# Side-chain changes in an antibody Fv modelled against an L7Ae-family protein

The target was a ribosomal protein L7Ae/L30e/S12e/Gadd45 domain-containing protein from Thermoprotei, possibly represented here by just one domain. The site lay mainly along a helical stretch near its N-terminus, with a neighbouring loop and strand.

Target sequence: MVRGMSWYVNYLANTLRRKYGVLGRVAARYVKAGFSVRVLKDVIVAQGKGMKYVITAAENPKEAVRLGSRVIEVAGKLGGVPVVALYGRARWGPIIGELRGIGVRVKLVRG

The binder was an antibody Fv, whose heavy-chain (HC) and light-chain (LC) residues were numbered sequentially along each chain. Residues without a chain label belong to the target.

Starting design: VH: EVQLVESGGGLVQPGGSLRLSCAASGFTSGVSLWTWVRQAPGKGLEWVSVIDNFVLKDYADSVKGRFTISRHNSKNTLFLQMNSLRAEDTAVYYCARQPASSNRPVWGQGTTVTVSS VL: DIQMTQSPSSLSASVGDRVTITCRASQSISDYLNWYQQKPGKAPKLLIFAADSLQTGAPSRFSGSGSGTDFTLTISSLQPEDFATYYCQQFFPGPPFTFGQGTKLEIK

This is the structural model for those sequences.
Amino acid sequence: MVRGMSWYVNYLANTLRRKYGVLGRVAARYVKAGFSVRVLKDVIVAQGKGMKYVITAAENPKEAVRLGSRVIEVAGKLGGVPVVALYGRARWGPIIGELRGIGVRVKLVRG
Amino acid sequence: EVQLVESGGGLVQPGGSLRLSCAASGFTSGVSLWTWVRQAPGKGLEWVSVIDNFVLKDYADSVKGRFTISRHNSKNTLFLQMNSLRAEDTAVYYCARQPASSNRPVWGQGTTVTVSS
Amino acid sequence: DIQMTQSPSSLSASVGDRVTITCRASQSISDYLNWYQQKPGKAPKLLIFAADSLQTGAPSRFSGSGSGTDFTLTISSLQPEDFATYYCQQFFPGPPFTFGQGTKLEIK
Repeated sequence: MVRGMSWYVNYLANTLRRKYGVLGRVAARYVKAGFSVRVLKDVIVAQGKGMKYVITAAENPKEAVRLGSRVIEVAGKLGGVPVVALYGRARWGPIIGELRGIGVRVKLVRG
Repeated sequence: EVQLVESGGGLVQPGGSLRLSCAASGFTSGVSLWTWVRQAPGKGLEWVSVIDNFVLKDYADSVKGRFTISRHNSKNTLFLQMNSLRAEDTAVYYCARQPASSNRPVWGQGTTVTVSS
Repeated sequence: DIQMTQSPSSLSASVGDRVTITCRASQSISDYLNWYQQKPGKAPKLLIFAADSLQTGAPSRFSGSGSGTDFTLTISSLQPEDFATYYCQQFFPGPPFTFGQGTKLEIK
């Protein structure tokens, strides 16, 4: 984001955090990183830096593989790179390999 | 590269309605702010309304409930629906656009609204 | 709502003078402030963004300073083409985006 628009980046980030819970907190990180962001039901679409990411967020390992499978399906339809954001401080180690094995990019996001 | 052209201004009686349009030429992609700003004769600039292509939509207190900002999904066109017009709404109305990725806003030439009996 | 108060409301100055225009916010707005120049019959033109950053193409004699509540636009050596009205506008933390009332600069 350019400096003259920092108020808008902050406004969007705060709005996303308030409105969309954990998914919104992940989306806010992409906005702050300079991506254009949309929220579509249970995924985020982030565009920028020559890339299109389709992102979902998992708060615990139990749901992560299901969300990974879902985001692959949605990313295929939208033509983007599927990402699961692993949000928070759960023990993620065992699940990372499984997610990568099904073809999902993994991002660790500390709240 | 992007140019904005306002239209729809004119003379209208108090209590009447008018719809302003702002058409963008050129390609507009990504998150952008679209703004209406007005200026009464001999007076300063007054922010009227803002919309983006996400969650932002807001109005100055002086026009809330009477004016509605909107965008056409398939065209690069911004609208301002003005209802219950009053003499104090008489102004030149400017539209402006600024992409979230740029420090360079683009302004239109303005369109004049006159509210008079 | 955040109120923006400009000083002075108008001023006359000679070519070559150093001119200072101030803008005061009713509460802290960080550096979320723009300065605009407007000539008669034309749309406003952005001069300064983020309180102190000169817009591409604006003359280097213009500078901005301040943060929080007190902001200054300075013209180091006034030129005849600087005859205009100058406005500040705040963006903190979001809408409404209030303008100052303007400062009319006349050149003698």

All structures and binding outcomes were computed rather than measured. Each variant was built on, and compared with, the best design so far.

## 1. HC F54I + LC D31N

The starting design could not be placed reliably on the target, so neither HC F54 in CDR-H2 nor LC D31 in CDR-L1 had assignable contacts. In the variant, the predicted interaction with the target was greatly strengthened, and both changes were carried forward.

HC I54 lay against L16 and V37, while LC N31 made no persistent contact. A compact aliphatic side chain may have suited this hydrophobic patch better than a ring, although removing the LC charge could also have contributed.

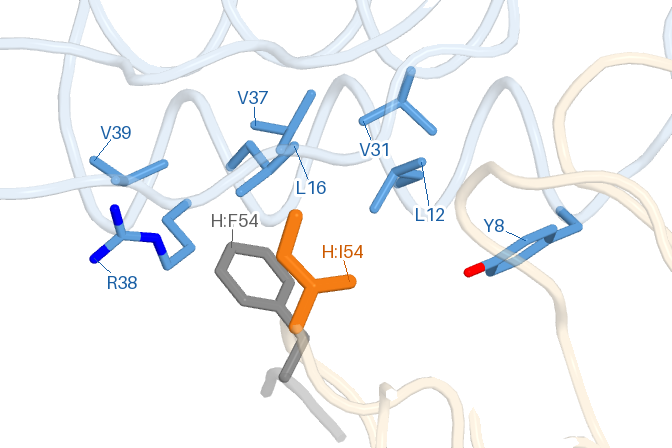
HC F54I near L12, L16 and V37, with the old side chain gray, the new one orange and target residues blue. In every panel, a dashed line is a polar contact in that particular model; the description keeps to bonds found in a majority of the models.

## 2. HC S101K + LC F97W

HC S101 in CDR-H3 had grazed V31, K32 and G34, and LC F97 in CDR-L3 had rested on W7. The variant's modelled grip on the target loosened, and it was set aside.

The pose shifted, leaving HC K101 brushing V2 and G34 and LC W97 on W7. HC V31 gained contact with Y8 and HC I54 with L12, but HC N103 lost its hydrogen bond to S6. That loss, or a lysine with no acidic partner on this basic target, may have outweighed the new packing.

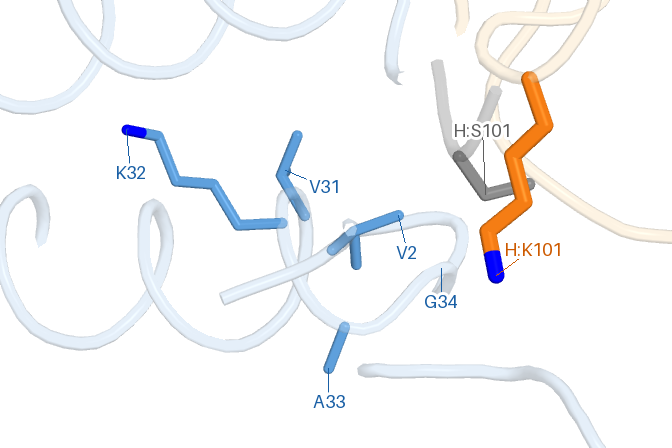
HC S101K near V2, V31, K32 and G34.

## 3. LC F91L + LC G94P

In CDR-L3, LC F91 had lain against W7, and LC G94 had only skimmed Y11. Introducing these changes gave much looser predicted binding, and neither was kept.

No reliable pose remained. Leucine removed an aromatic partner for W7, and proline restricted the backbone where glycine had allowed an unusual range of angles. Either could have disturbed the loop's fit.

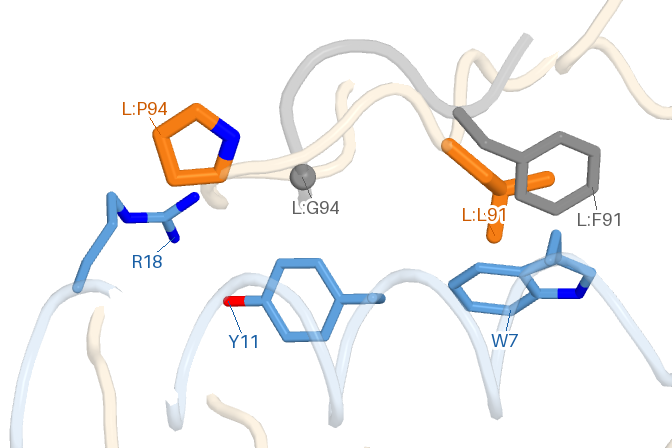
LC F91L + LC G94P near W7, Y11 and R18.

## 4. LC G94V + LC F97W

LC G94 had lightly touched Y11, and LC F97 had contacted W7. When these changes entered the best design so far, computed binding was severely weakened, and the variant was dropped.

Again the binder could not be placed reliably. LC F97W had been compatible with a defined pose in variant 2, whereas both replacements of LC G94 accompanied its loss. This suggested that the loop needed glycine's flexibility or small size.

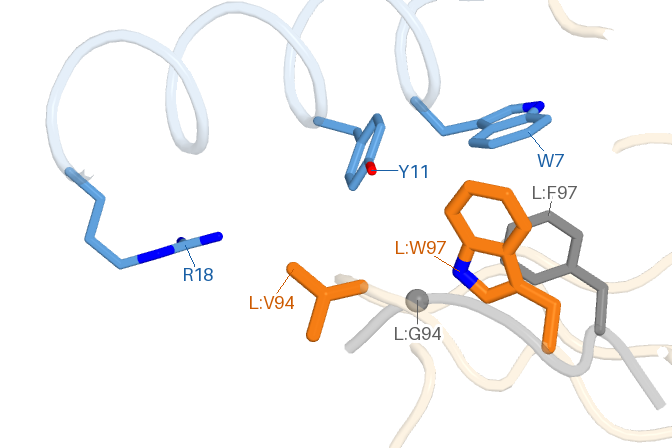
LC G94V + LC F97W near W7, Y11 and R18.

## 5. HC K57P + LC F97W

HC K57 in CDR-H2 had made no lasting contact, while LC F97 had rested on W7. This variant was predicted to be a better binder and became the best design so far.

In a shifted pose, the HC P57 backbone hydrogen-bonded to K19, and LC W97 reached both W7 and Y11. HC V31 moved from the target's V31 to Y8, HC L33 met Y11, and HC I54 exchanged L16 and V37 for L12. Proline may have steadied CDR-H2 while removing a positive charge near R18 and K19, and the larger indole may have helped by spanning neighbouring helix aromatics. Their contributions were not separated.

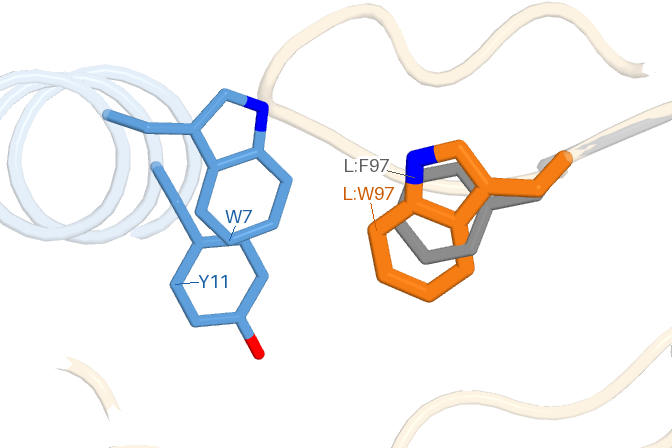
LC F97W near W7 and Y11, with the old binder laid onto the new pose.

## 6. HC D52N + LC P93N

HC D52 in CDR-H2 had hydrogen-bonded to Y8. LC P93 in CDR-L3 had nestled against W7, N10 and Y11, with a backbone hydrogen bond to N14. The variant's predicted interaction with the target was greatly weakened, and it was not retained.

HC N52 hydrogen-bonded to Y11 instead, and LC N93 was left with a backbone-to-backbone bond to Y11. Losing the proline's broad packing and rigidity seemed the likelier cost.

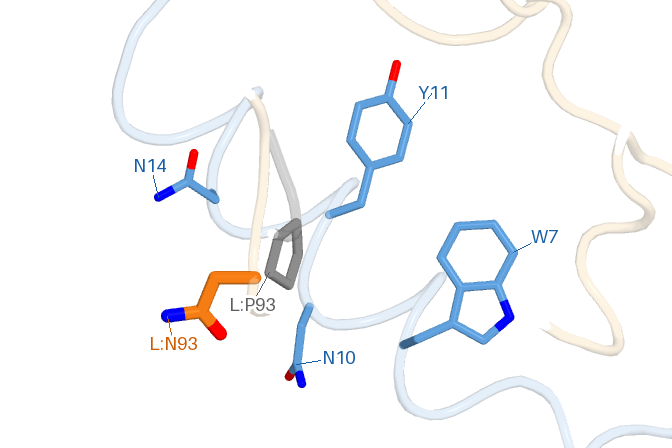
LC P93N near W7, N10, Y11 and N14.

## 7. HC S102K + LC N31L

HC S102 in CDR-H3 had just brushed G4, and LC N31 had no stable target contact. The modelled grip of this variant loosened, so both changes were discarded.

HC K102 still only brushed G4, LC L31 found no partner, and HC V55 lost contact with Y11. Neither new side chain added anything at the interface, but the contacts gave no clear cause for the decline.

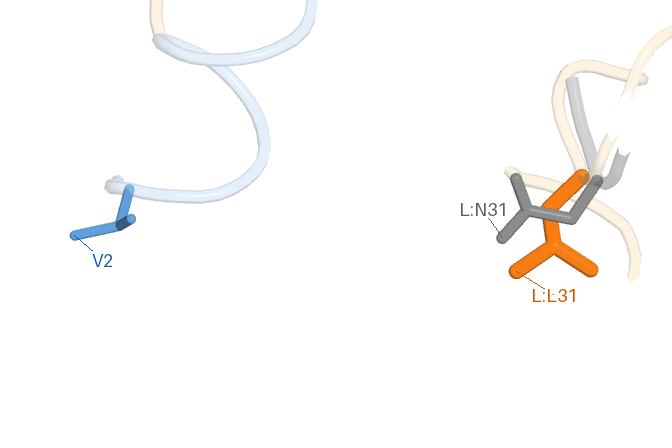
LC N31L near V2.

## 8. HC S102D + LC F92Y

HC S102 had been in marginal contact with G4, as had LC F92 of CDR-L3 with W7. Introducing the pair gave looser predicted binding, and it was not kept.

Both new residues remained peripheral. HC D52 traded its hydrogen bond to Y8 for bonding and packing with Y11, which HC V55 no longer touched. The effect may therefore have been indirect; neither charge at HC 102 had shown a benefit.

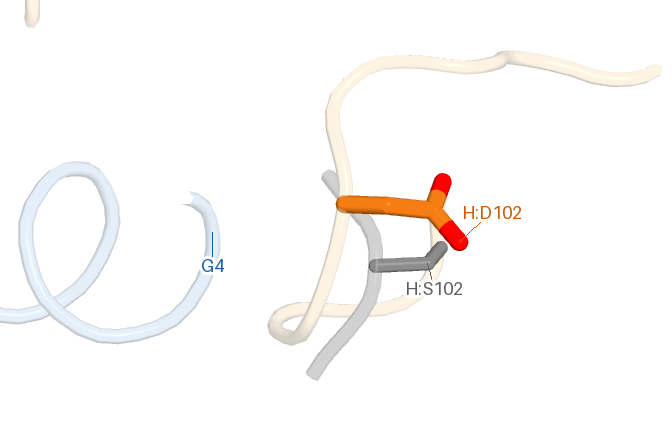
HC S102D near G4.

## 9. HC D58W + LC P95E

HC D58 in CDR-H2 had formed salt bridges with R18 and K19 and lain against K19, while LC P95 in CDR-L3 had rested on Y11. With these changes in the best design so far, computed binding was sharply weakened, and the variant was dropped.

No dependable pose was found. Tryptophan could not replace the charge pairing, and glutamate lacked proline's rigid, nonpolar ring, so either loss was a plausible cause.

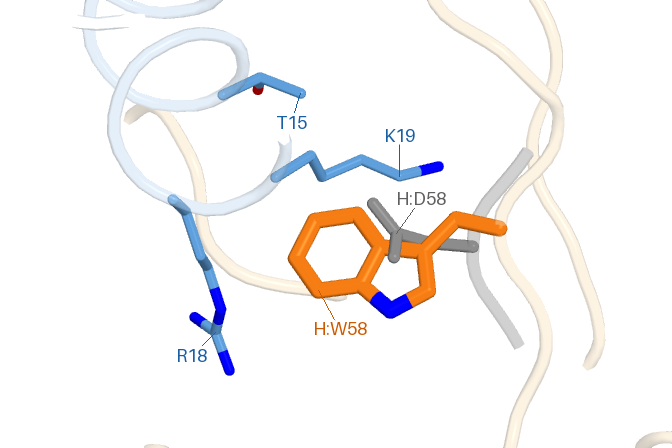
HC D58W near T15, R18 and K19.

## 10. LC P95D + LC W97L

LC P95 had contacted Y11, and LC W97 had spanned W7 and Y11. The variant was predicted to be a far worse binder and was set aside.

LC D95 formed a salt bridge with R18, and HC Q98 reached W7, but LC L97 had no persistent contact. The HC D52 bond to Y8 and the HC V55 contact with Y11 also disappeared. An added charge pair apparently could not make up for lost ring packing.

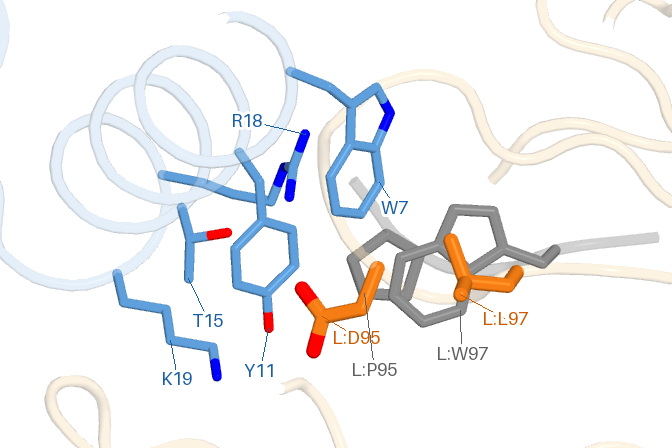
LC P95D + LC W97L near W7, Y11 and R18.

## 11. HC I54V + LC A50Q

HC I54 had lain against L12, and LC A50 in CDR-L2 had grazed R3. The predicted interaction with the target was essentially preserved, and the best design so far stayed in place.

HC V54 kept the L12 contact, while LC Q50 did not engage the target. Either branched aliphatic residue seemed adequate at HC 54, and the slight R3 contact appeared dispensable.

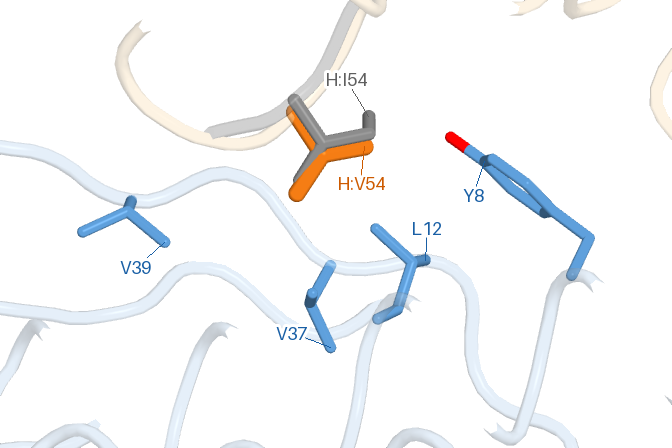
HC I54V near Y8, L12, V37 and V39.

## 12. LC F92Y + LC W97F

LC F92 had skimmed W7, and LC W97 had rested against W7 and Y11. The variant's modelled grip loosened greatly, and neither change was retained.

LC Y92 and LC F97 touched the same residues as their predecessors, while HC L56 gained K19 and HC V55 lost Y11. These contacts hardly explained so large a decline. The smaller ring may have filled the space less well, but LC F92Y had also been present in the weaker variant 8.

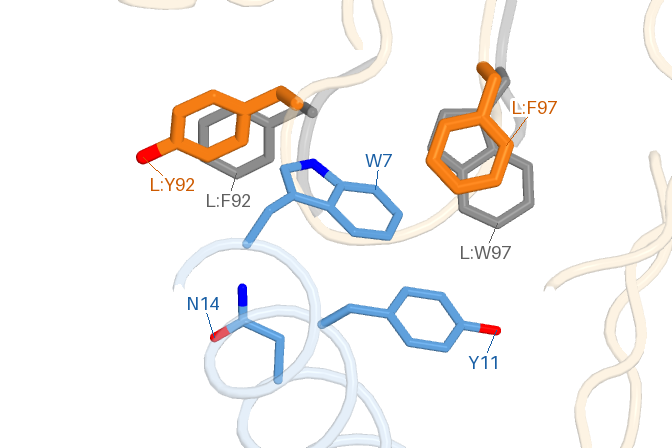
LC F92Y + LC W97F near W7, Y11 and N14.

## 13. HC S102L + LC F91L

HC S102 had grazed G4, while LC F91 had met W7 through both its ring and a backbone hydrogen bond. Introducing these changes gave looser predicted binding, and they were discarded.

LC L91 kept the backbone bond but lost the packing, HC L102 made no lasting contact, and HC D52 gained contact with Y11. Consistent with variant 3, leucine seemed a poor substitute for an aromatic ring beside W7, although the HC change may have shared the cost.

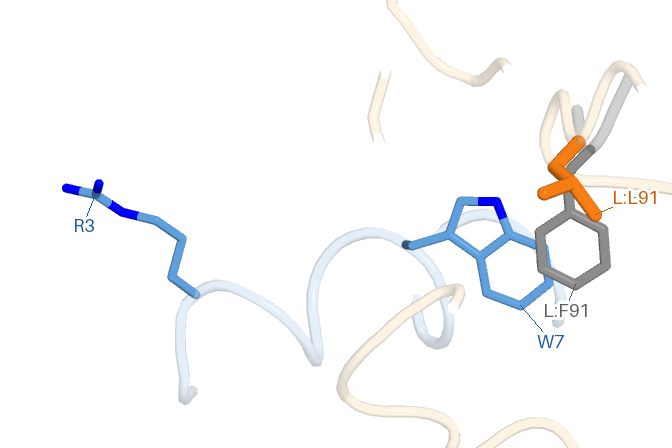
LC F91L near R3 and W7.

## 14. HC D52I + HC D58Q

HC D52 had hydrogen-bonded to Y8, and HC D58 had paired with R18 and K19. When both were replaced in the best design so far, computed binding was severely weakened, and the variant was dropped.

The binder lost its defined pose. Isoleucine offered no side-chain hydrogen bond, and glutamine no charge. Together with variant 9, this pointed to a need for the acid at HC 58, though neither variant isolated it.

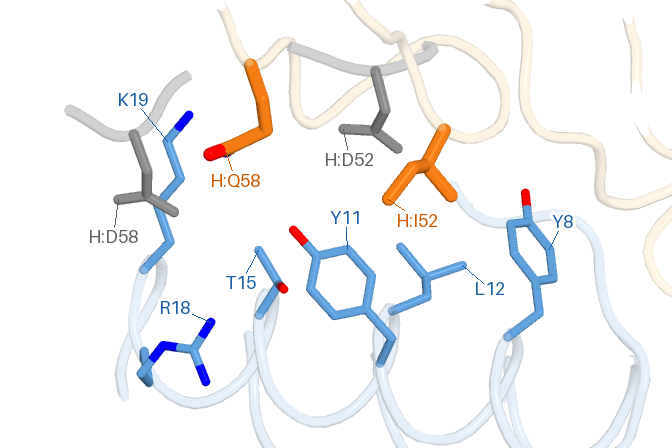
HC D52I + HC D58Q near Y8, Y11, R18 and K19.

## 15. HC D52N + HC N53D

HC D52 had hydrogen-bonded to Y8, while its CDR-H2 neighbour HC N53 had no stable contact. This variant was predicted to be a better binder, and both changes were carried forward.

HC N52 hydrogen-bonded to and rested against Y11. HC D53 lay against Y8, bonding to it through both backbone and side chain. HC L56 gained K19, while HC V55 lost Y11, T15 and L16. Moving the acid along the loop apparently gave each tyrosine its own polar partner. The tolerance of HC N52 here also implicated LC P93N in the decline of variant 6.

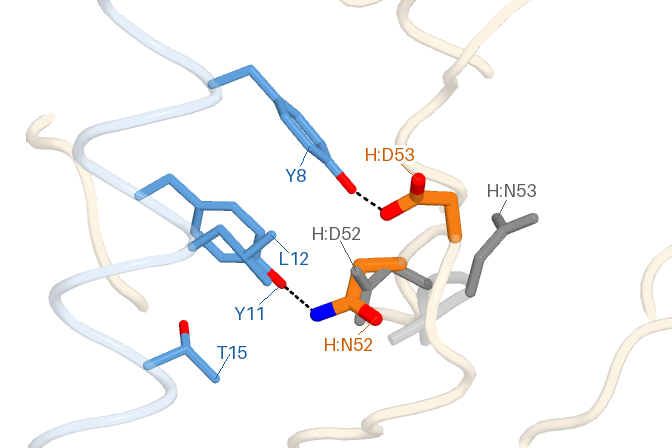
HC D52N + HC N53D near Y8, Y11, L12 and T15.

## 16. HC S101K + LC P93N

HC S101 had brushed G4, and LC P93 had fitted against W7, N10 and Y11 while its backbone bonded to N14. The variant's predicted interaction with the target was weakened, and it was not retained.

HC K101 lay against M5 and HC I54 regained L16, but LC N93 only skimmed W7, Y11 and N14. HC A100 lost its backbone bond to M5, and HC N103 its contact with W7. The changes probably unsettled both CDR3 loops, echoing variants 2 and 6.

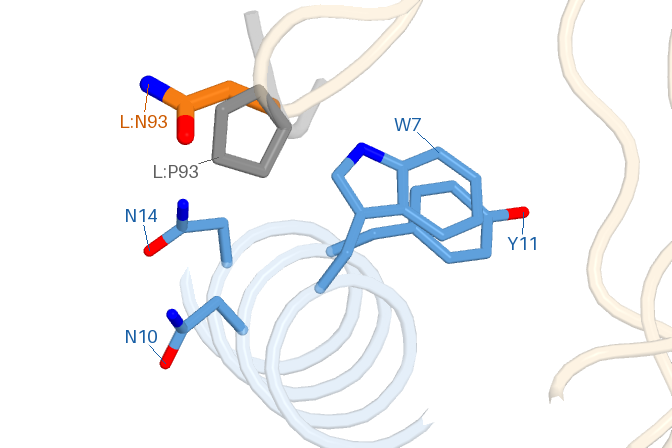
LC P93N near W7, N10, Y11 and N14.

## The best design and what the target favored

Variant 15 was the best design overall, carrying HC D52N + N53D + F54I + K57P and LC D31N + F97W. It was predicted to bind far better than the starting design, with moderate confidence in the modelled interface.

Final design: VH: EVQLVESGGGLVQPGGSLRLSCAASGFTSGVSLWTWVRQAPGKGLEWVSVINDIVLPDYADSVKGRFTISRHNSKNTLFLQMNSLRAEDTAVYYCARQPASSNRPVWGQGTTVTVSS VL: DIQMTQSPSSLSASVGDRVTITCRASQSISNYLNWYQQKPGKAPKLLIFAADSLQTGAPSRFSGSGSGTDFTLTISSLQPEDFATYYCQQFFPGPPWTFGQGTKLEIK

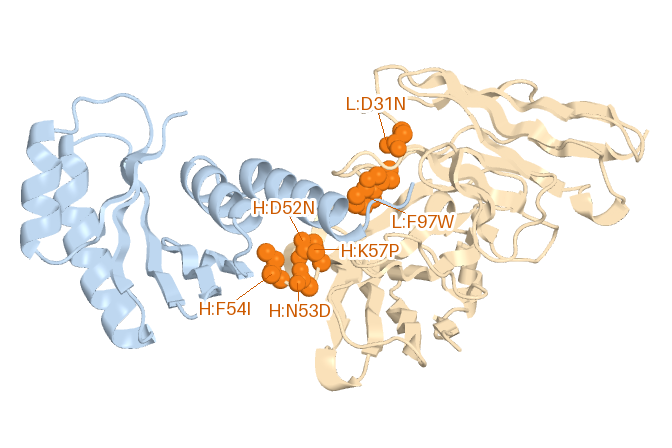
The whole final complex, with the target pale blue, the binder pale orange and side chains that differ from the start as orange spheres.

The predictions favored a binder that enclosed the helix aromatics W7, Y8 and Y11. On the LC, this meant aromatic rings at F91 and W97, prolines at 93 and 95, and glycine at 94, with LC Y32 also against W7. On the HC, V31 and L33 supplied nonpolar packing, while N52 and D53 provided hydrogen bonds to Y11 and Y8. Isoleucine or valine at HC 54 suited L12. Farther along the helix, the favored arrangement placed HC L56 against K19 and Y20, the HC P57 backbone by K19, and an acid at HC 58 facing R18 and K19. At the other end, HC A100 bonded to the M5 backbone and HC N103 rested on G4 and W7.

Because changes came in pairs, individual assignments remained inferences. With that caveat, the predictions disfavored shrinking the CDR-L3 aromatics, replacing that loop's prolines or glycine, removing the HC 58 charge, and putting larger or charged side chains in place of HC S101 and S102.